The binder covered a largely helical face of an ABM domain-containing protein from Rhodopseudomonas, where polar and charged side chains lay beside hydrophobic ones from the helices and neighbouring strands. The structures described here were computed rather than measured, and every change in binding reflects a model's prediction for that variant.

The target sequence was: METDQARAIHLKLRCRGPDGQDLIDYLREAAPFYQELPGVTIRLLRNVERPGEFVEIVEYATREAFDADQIRIAEDQQMLKLLGRWRALLTDPPVVEHYEDISTSIG

The starting binder, a nanobody of 118 residues, was: EVQLVESGGGLVQAGGSLRLSCAASGSTSSIGLKRWYRQAPGKQRELVASIVASGSTKYVDSVKGRFTISRDNAENTLYLQMNSLKPEDTAVYYCWDNPDWRGGDRYWGQGTQVTVSS

Backbone model:
Amino acid sequence: METDQARAIHLKLRCRGPDGQDLIDYLREAAPFYQELPGVTIRLLRNVERPGEFVEIVEYATREAFDADQIRIAEDQQMLKLLGRWRALLTDPPVVEHYEDISTSIG
Amino acid sequence: EVQLVESGGGLVQAGGSLRLSCAASGSTSSIGLKRWYRQAPGKQRELVASIVASGSTKYVDSVKGRFTISRDNAENTLYLQMNSLKPEDTAVYYCWDNPDWRGGDRYWGQGTQVTVSS
Repeated sequence: METDQARAIHLKLRCRGPDGQDLIDYLREAAPFYQELPGVTIRLLRNVERPGEFVEIVEYATREAFDADQIRIAEDQQMLKLLGRWRALLTDPPVVEHYEDISTSIG
Repeated sequence: EVQLVESGGGLVQAGGSLRLSCAASGSTSSIGLKRWYRQAPGKQRELVASIVASGSTKYVDSVKGRFTISRDNAENTLYLQMNSLKPEDTAVYYCWDNPDWRGGDRYWGQGTQVTVSS
């Protein structure tokens, strides 16, 4: 059995500032660090109808990458520092959804 | 906002079994890392077992093969099946939850006493 079970986390975000520029600036700095963990990719989508609202998508190429990032999020001191800054940019707690990538099921 | 309530502790003879439960309540759906810790009198709290949302598990060496952590995502409940109990397993057992996933608040249960007599 293959160990490659891709996952995604969707973070629906509402930002404090106009247009969410602080989030964009934050991710320019933070996304390279996030992606140092092999198999982690960050995407950012902006809501065209409600500026300041975003979906941050964290894609995990394998189950191993997902598992490792859950540990990093809980224990890595640099990650904890970055996540504190990230949270301060938001007006509300993020809405968090967890997905399994089943794209291989459709070809 | 999240409350964790442990149950299932008690007094048991060596070689016996107990199943601990940790029910989570509150407005937050949990997809994060969950853990059991324990603390014996006069000692520091130690990690016993952890489970990630994908179902992968880790255990401290002293309980491997005897304890099993599991979770019921539909009921937001964490379990610890403890078999072949030894007096050294005597401790207060705590569940721990990180429901925000991304380093938000971390929650502890109140603890449940497990006492293993020889």

Residues are numbered sequentially along each chain, not by an antibody scheme. In the starting model, the binder's CDR2 lay along the target's Arg63, Phe66, Asp67 and Gln70, while CDR3 reached a hydrophobic patch around the target's Ile9, Leu11 and Ile73. CDR1 touched the target's Glu75, Val96 and His98. This binder was the first working design, and each candidate was made from, and compared with, the working design of the moment.

The first candidate, G55R/G104Q, replaced glycines in CDR2 and CDR3 that only grazed the target's Arg63 and Arg87, respectively. It was predicted to preserve affinity, and the working design stood. The binder's Arg55 found no steady partner. Its Gln104 rested against the target's Gly84, but its Gly103 lost a backbone hydrogen bond to the target's Arg87, so a small gain may have cancelled a small loss.

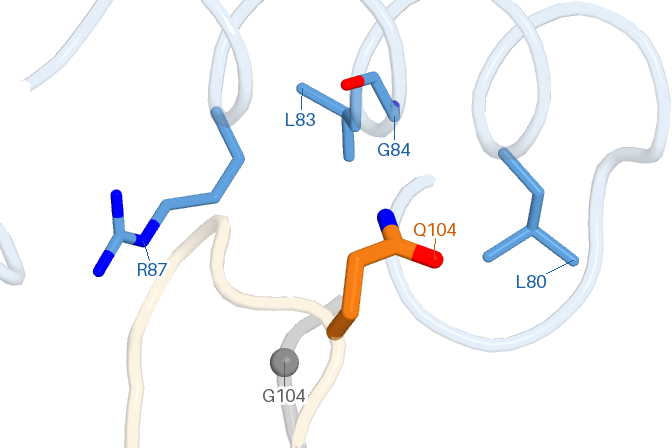
G104Q is shown with the target's Leu80, Leu83, Gly84 and Arg87, with the old side chain gray, the new one orange and target residues blue. Throughout, dashed lines are the polar contacts of just the one model drawn; the text goes by what most predictions agree on, which may be fewer bonds.

S54N/W101V changed a CDR2 serine that hydrogen-bonded to the target's Arg63 and Asp67, and a CDR3 tryptophan that lay against its Ile9, Tyr60, Gln70 and Ile73. The binder was then expected to grip more loosely. The model could not place it reliably, leaving no contacts to interpret. Valine offers far less surface than an indole, which made it the likelier culprit, although the mutations were not separated.

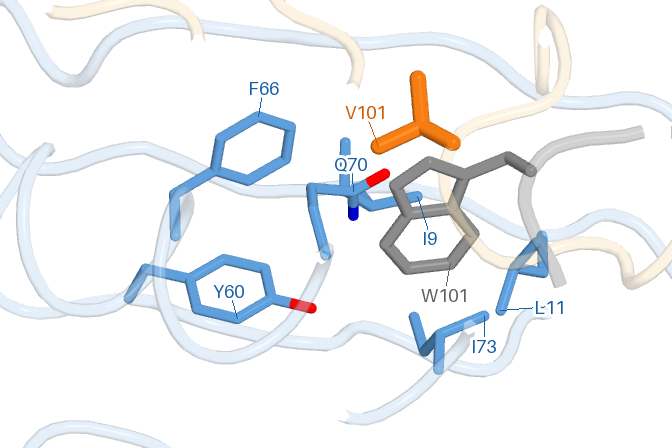
W101V is shown with the target's Ile9, Leu11, Tyr60, Phe66, Gln70 and Ile73.

R35F/R106M exchanged two arginines: the binder's Arg35 formed a salt bridge with the target's Glu75, and its Arg106 hydrogen-bonded to the backbone of the target's Ala74. This candidate was predicted to bind far less avidly, and no dependable complex emerged. Neither new side chain can donate a hydrogen bond, so the pair probably stripped this end of the helix of its polar partners.

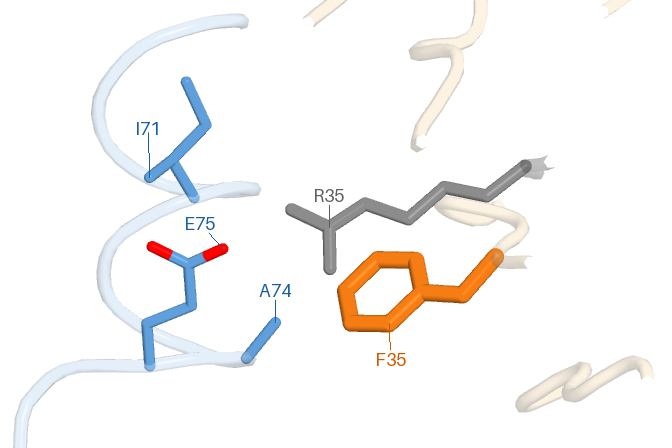
R35F is shown with the target's Ile71, Ala74 and Glu75.

R35Y/G104Y put tyrosines in place of the arginine paired with the target's Glu75 and the glycine near its Arg87. By the model's estimate, this plausibly weakened binding, and the pose was again uncertain. A hydroxyl can hydrogen-bond to glutamate but cannot balance its charge, and a ring at binder position 104 may also have been hard to accommodate.

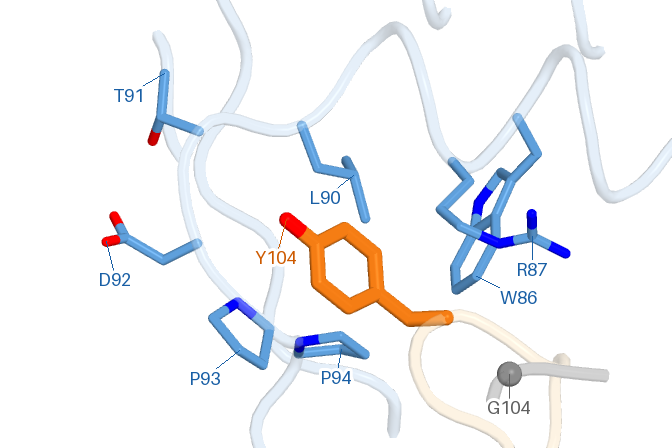
G104Y is shown with the target's Trp86, Arg87, Leu90, Pro93 and Pro94.

In S54M/G103F, the outgoing serine bonded to the target's Arg63 and Asp67, and the glycine made a backbone hydrogen bond to its Arg87. Predicted binding stayed flat, so neither mutation was kept. The binder's Met54 held the backbone bond to Arg63 and lay against the target's Arg7, Arg63 and Phe66, but lost the serine's other hydrogen bonds. The binder's Phe103 kept its backbone bond and spread over the target's Trp86, Arg87, Pro93 and Pro94. The added packing may only have paid for the polar contacts given up.

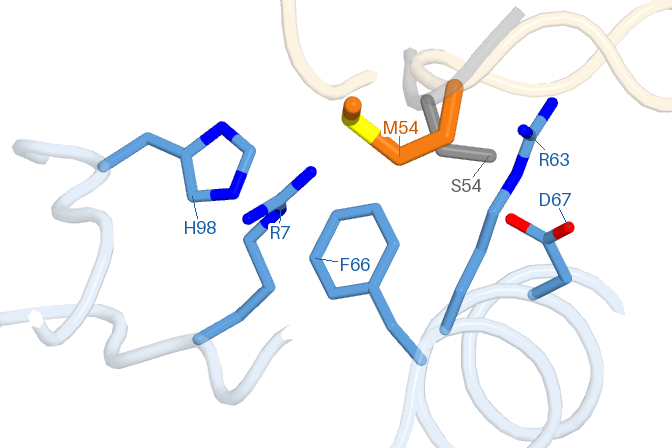
S54M is shown with the target's Arg7, Arg63, Phe66, Asp67 and His98.

V52S/S54T altered that serine together with a CDR2 valine resting on the target's Asp67 and Gln70. Affinity was predicted to be about the same, and the working design was retained. The binder's Ser52 traded packing for a hydrogen bond to Asp67, while its Thr54 preserved most of the old serine's interactions. The backbone bond from binder Gly103 to target Arg87 disappeared. Overall, this looked like an even exchange.

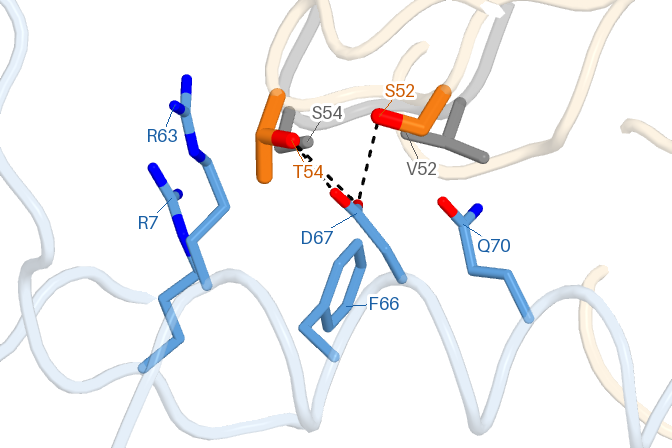
V52S and S54T are shown with the target's Arg7, Arg63, Phe66, Asp67 and Gln70.

S56H/D100F replaced a serine hydrogen-bonded to the target's Asp67 and a CDR3 aspartate that brushed its Val96. The modelled grip was about as tight as before, and the candidate was set aside. The binder's His56 made no lasting contact, and its Phe100 still only skimmed Val96. The serine's bond therefore seemed dispensable in this setting, and the new ring apparently found nowhere useful to sit.

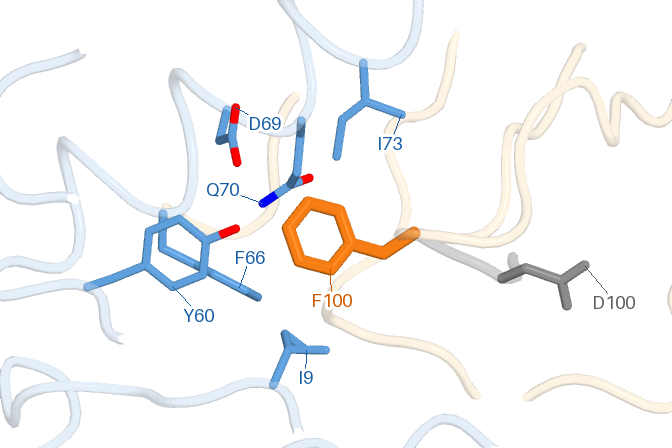
D100F is shown with the target's Ile9, Tyr60, Phe66, Gln70 and Ile73, with the old binder laid onto the new pose.

V52T/A53S changed the valine against the target's Asp67 and Gln70, and an alanine that touched its Phe66 and made a backbone bond to Gln70. This pair was predicted to bind more avidly and became the working design. The binder's Thr52 kept the valine's packing and added a hydrogen bond to Asp67, while its Ser53 gave up Phe66 but gained a further bond to Gln70. Elsewhere, binder Trp101 gained a hydrogen bond to target Tyr60, and binder Arg106 reached target Leu80. Threonine has nearly the shape of valine, which may explain how it added a bond without losing packing as serine had, though the gain belonged to the pair.

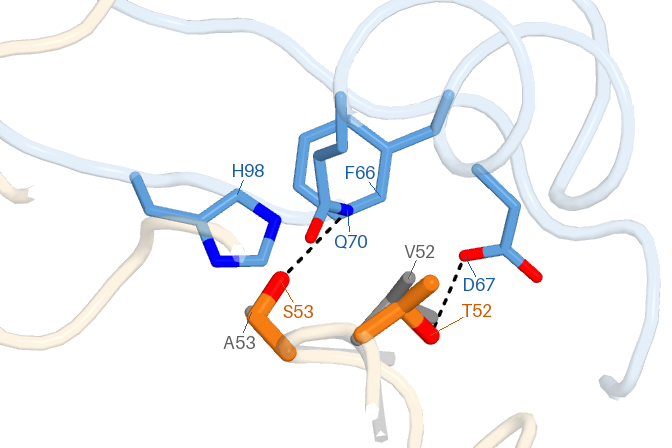
V52T and A53S are shown with the target's Phe66, Asp67, Gln70 and His98.

L33F/N98S involved two lightly engaged residues, a CDR1 leucine near the target's Gln70 and Ala74 and a CDR3 asparagine near its Ile73. The prediction pointed to poorer binding. Yet the binder's Phe33 settled against the target's Gln70, Ile71 and Ala74, and binder residues 31 and 54 gained hydrogen bonds. Its Ser98 had no steady partner, and its Arg102 left the target's Ile73. The contacts did not clearly account for the decline.

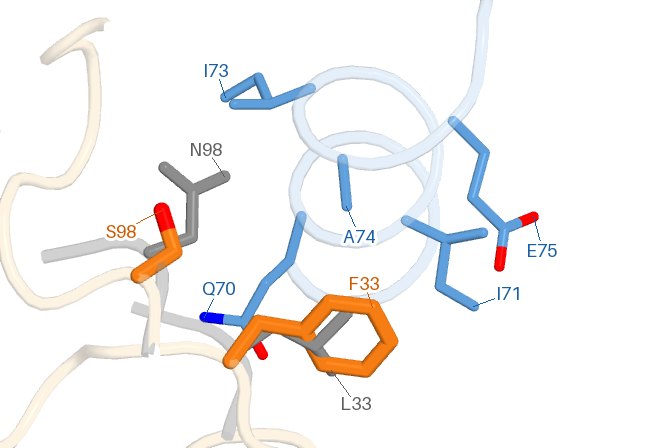
L33F and N98S are shown with the target's Gln70, Ile71, Ile73, Ala74 and Glu75.

R35W/R106K changed the arginine paired with the target's Glu75 and the one that bonded to its Ala74 backbone and touched Leu80. Computed binding went down. The binder's Lys106 kept the backbone bond but not the leucine contact, its Trp35 merely leaned on Ala74, and its Trp101 lost the bond to the target's Tyr60. Every aromatic tried at binder position 35 had accompanied a predicted loss, suggesting that the salt bridge mattered, although none was tested alone.

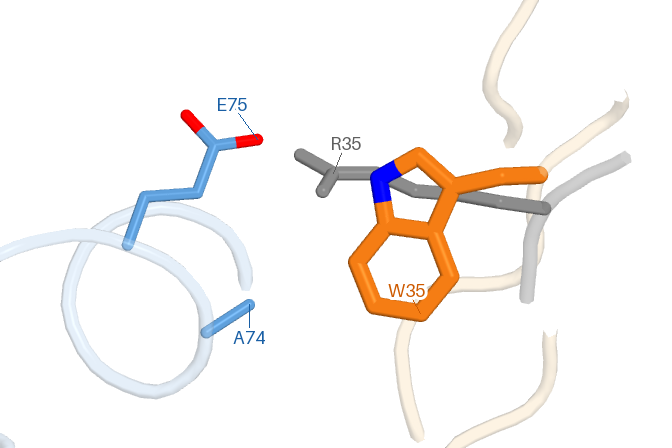
R35W is shown with the target's Ala74 and Glu75.

D100L/G104A replaced CDR3 residues that, in the working design, only just reached the target's Pro94 and Leu83, respectively. The binder was now predicted to hold on far more strongly, and both mutations were carried forward. Its Leu100 nestled among the target's Ile9, Phe66, Gln70 and Ile73, while its Ala104 stayed peripheral. The loop appeared to rearrange: binder Trp101 gave up packing against target Tyr60 and Phe66 and reached Tyr34 and Val58. Binder Asn98 met target Ala74, and binder Ile31 left target Val96.

Leucine probably suited this mostly hydrophobic patch better than a carboxylate, which is costly to bury. Phenylalanine had not settled there in the earlier background, however, so shape, or help from the alanine, may have counted too.

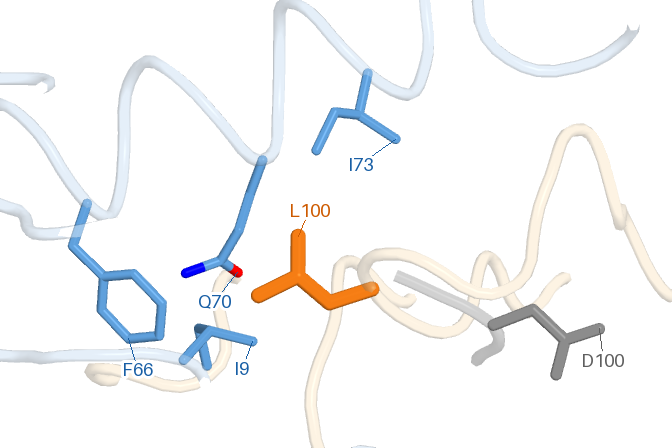
D100L is shown with the target's Ile9, Phe66, Gln70 and Ile73, with the old binder laid onto the new pose.

L33G/S54I altered a leucine now resting on the target's Ile71 and the serine that touched its Arg63 and bonded to Asp67. The expected grip was far looser, with no trustworthy pose. Since methionine and threonine had been tolerated at binder position 54, suspicion fell more on the glycine, which removed a contact and may have loosened CDR1.

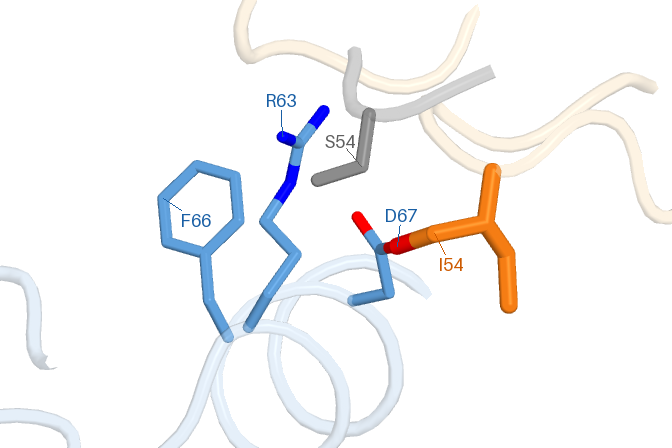
S54I is shown with the target's Arg63, Phe66 and Asp67.

I31K/T52A replaced an isoleucine against the target's His98 and the threonine bonded to its Asp67. The model suggested much less avid binding. The binder's Lys31 found no stable contact, and its Ala52 touched Asp67 without a hydrogen bond. Its Ser53 switched from the target's Gln70 to Asp67, and its Ser54 no longer lay against the target's Arg63. CDR2 seemed to have slipped along the helix as CDR1 lost a hydrophobic foothold.

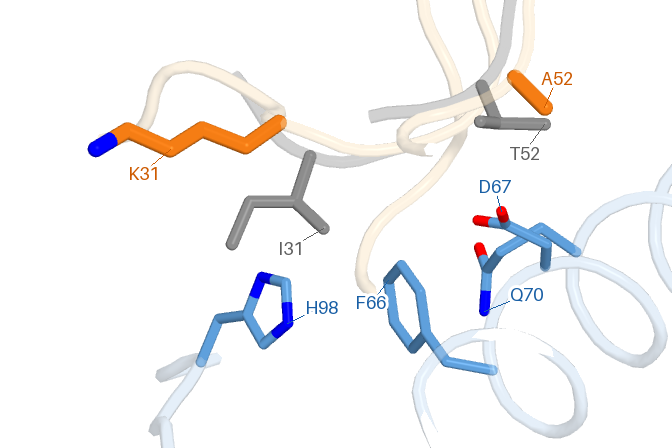
I31K and T52A are shown with the target's Phe66, Asp67, Gln70 and His98.

S56G/N98D changed the serine at position 56, bonded to the target's Asp67, and the asparagine that now bonded to its Ala74 backbone. Binding was predicted to be far poorer. Both bonds vanished, and the binder's Leu100 withdrew from the target's Phe66, Gln70 and Ile73. New contacts from binder Arg102 to target Glu56, Leu83 and Trp86 did not compensate. Because the serine had been replaced before without a net cost, the aspartate was the stronger suspect: it cannot donate to a backbone carbonyl and may have unsettled CDR3.

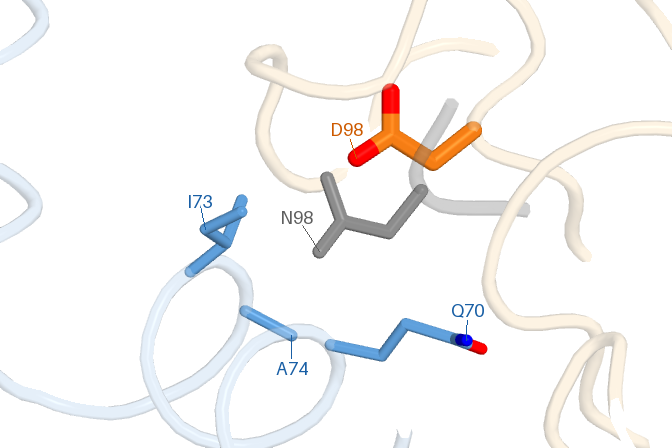
N98D is shown with the target's Gln70, Ile73 and Ala74.

T52R/W101Y exchanged the threonine on the target's Asp67 and the tryptophan that bonded to its Tyr60 amid Ile9, Leu11, Tyr34, Val58, Ile73 and Leu83. Predicted binding fell steeply, and the model settled on no convincing arrangement. Arginine may have been too long for its site despite the nearby acid, and tyrosine may have filled the hydrophobic pocket poorly.

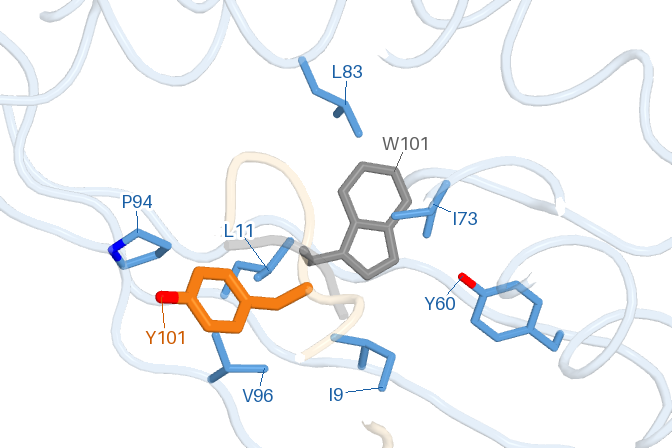
W101Y is shown with the target's Ile9, Leu11, Tyr60, Ile73 and Leu83.

I31L/R102Q changed the isoleucine on the target's His98 and an arginine that by then lay against its Val96. The pair was predicted to enhance affinity and became the working design. The binder's Leu31 kept the histidine contact, and its Gln102 hydrogen-bonded to the backbone of the target's Pro94. Binder Ser54 regained a bond to target Arg63, and binder Trp101 reached target Met79 while leaving Ile9. Binder Leu100 lost target Gln70 and Ile73. A neutral amide plausibly suited this nonpolar edge better than a charge, though the mutations shared the credit.

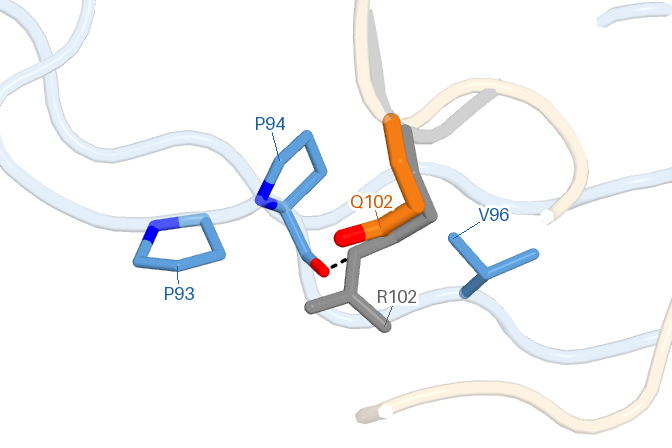
R102Q is shown with the target's Pro93, Pro94 and Val96.

S29E/T52E replaced a CDR1 serine that grazed the target's Val96 and the threonine against its Asp67 and Gln70. The predicted hold on the target was far weaker, and the binder could not be placed with confidence. Repulsion between the binder's Glu52 and the target's Asp67 was a likely cause, perhaps compounded by crowding.

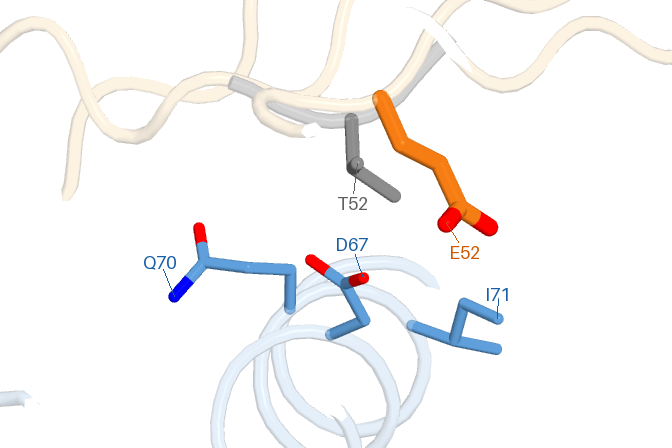
T52E is shown with the target's Asp67, Gln70 and Ile71.

The best design overall thus carried I31L/V52T/A53S/D100L/R102Q/G104A. It was predicted to bind far better than the starting nanobody, with a confidently modelled interface.

Its sequence was: EVQLVESGGGLVQAGGSLRLSCAASGSTSSLGLKRWYRQAPGKQRELVASITSSGSTKYVDSVKGRFTISRDNAENTLYLQMNSLKPEDTAVYYCWDNPLWQGADRYWGQGTQVTVSS

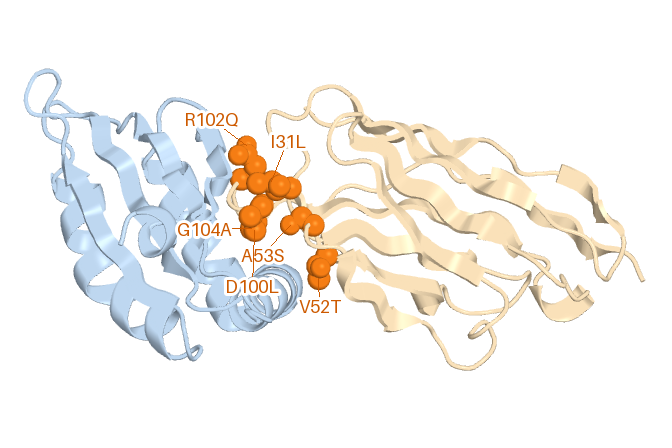
The whole final complex is shown with the target pale blue, the binder pale orange and the side chains that differ from the start as orange spheres.

For this target, the predictions favored a hydrophobic CDR3 anchor flanked by well-matched polar contacts. Binder position 101 suited tryptophan, lying among the target's Leu11, Tyr34, Val58, Ile73, Met79, Leu83 and Trp86 and bonding to its Tyr60. Leucine at 100 covered the target's Ile9 and Phe66, and glutamine at 102 met its Pro94 backbone. Small hydroxyl side chains at binder positions 52 to 54 matched the target's Arg63, Asp67 and Gln70. Leucines at 31 and 33 rested on the target's His98 and Ile71, arginine at 35 paired with its Glu75, and asparagine at 98 and arginine at 106 engaged its Ala74.

The predictions disfavored long charged residues at binder position 52, smaller side chains at 101, aromatics at 35, lysine at 31, glycine at 33 and aspartate at 98, while extra bulk at 55 or 103 brought no net gain. Because the mutations came in pairs, each of these single-position preferences remained an inference.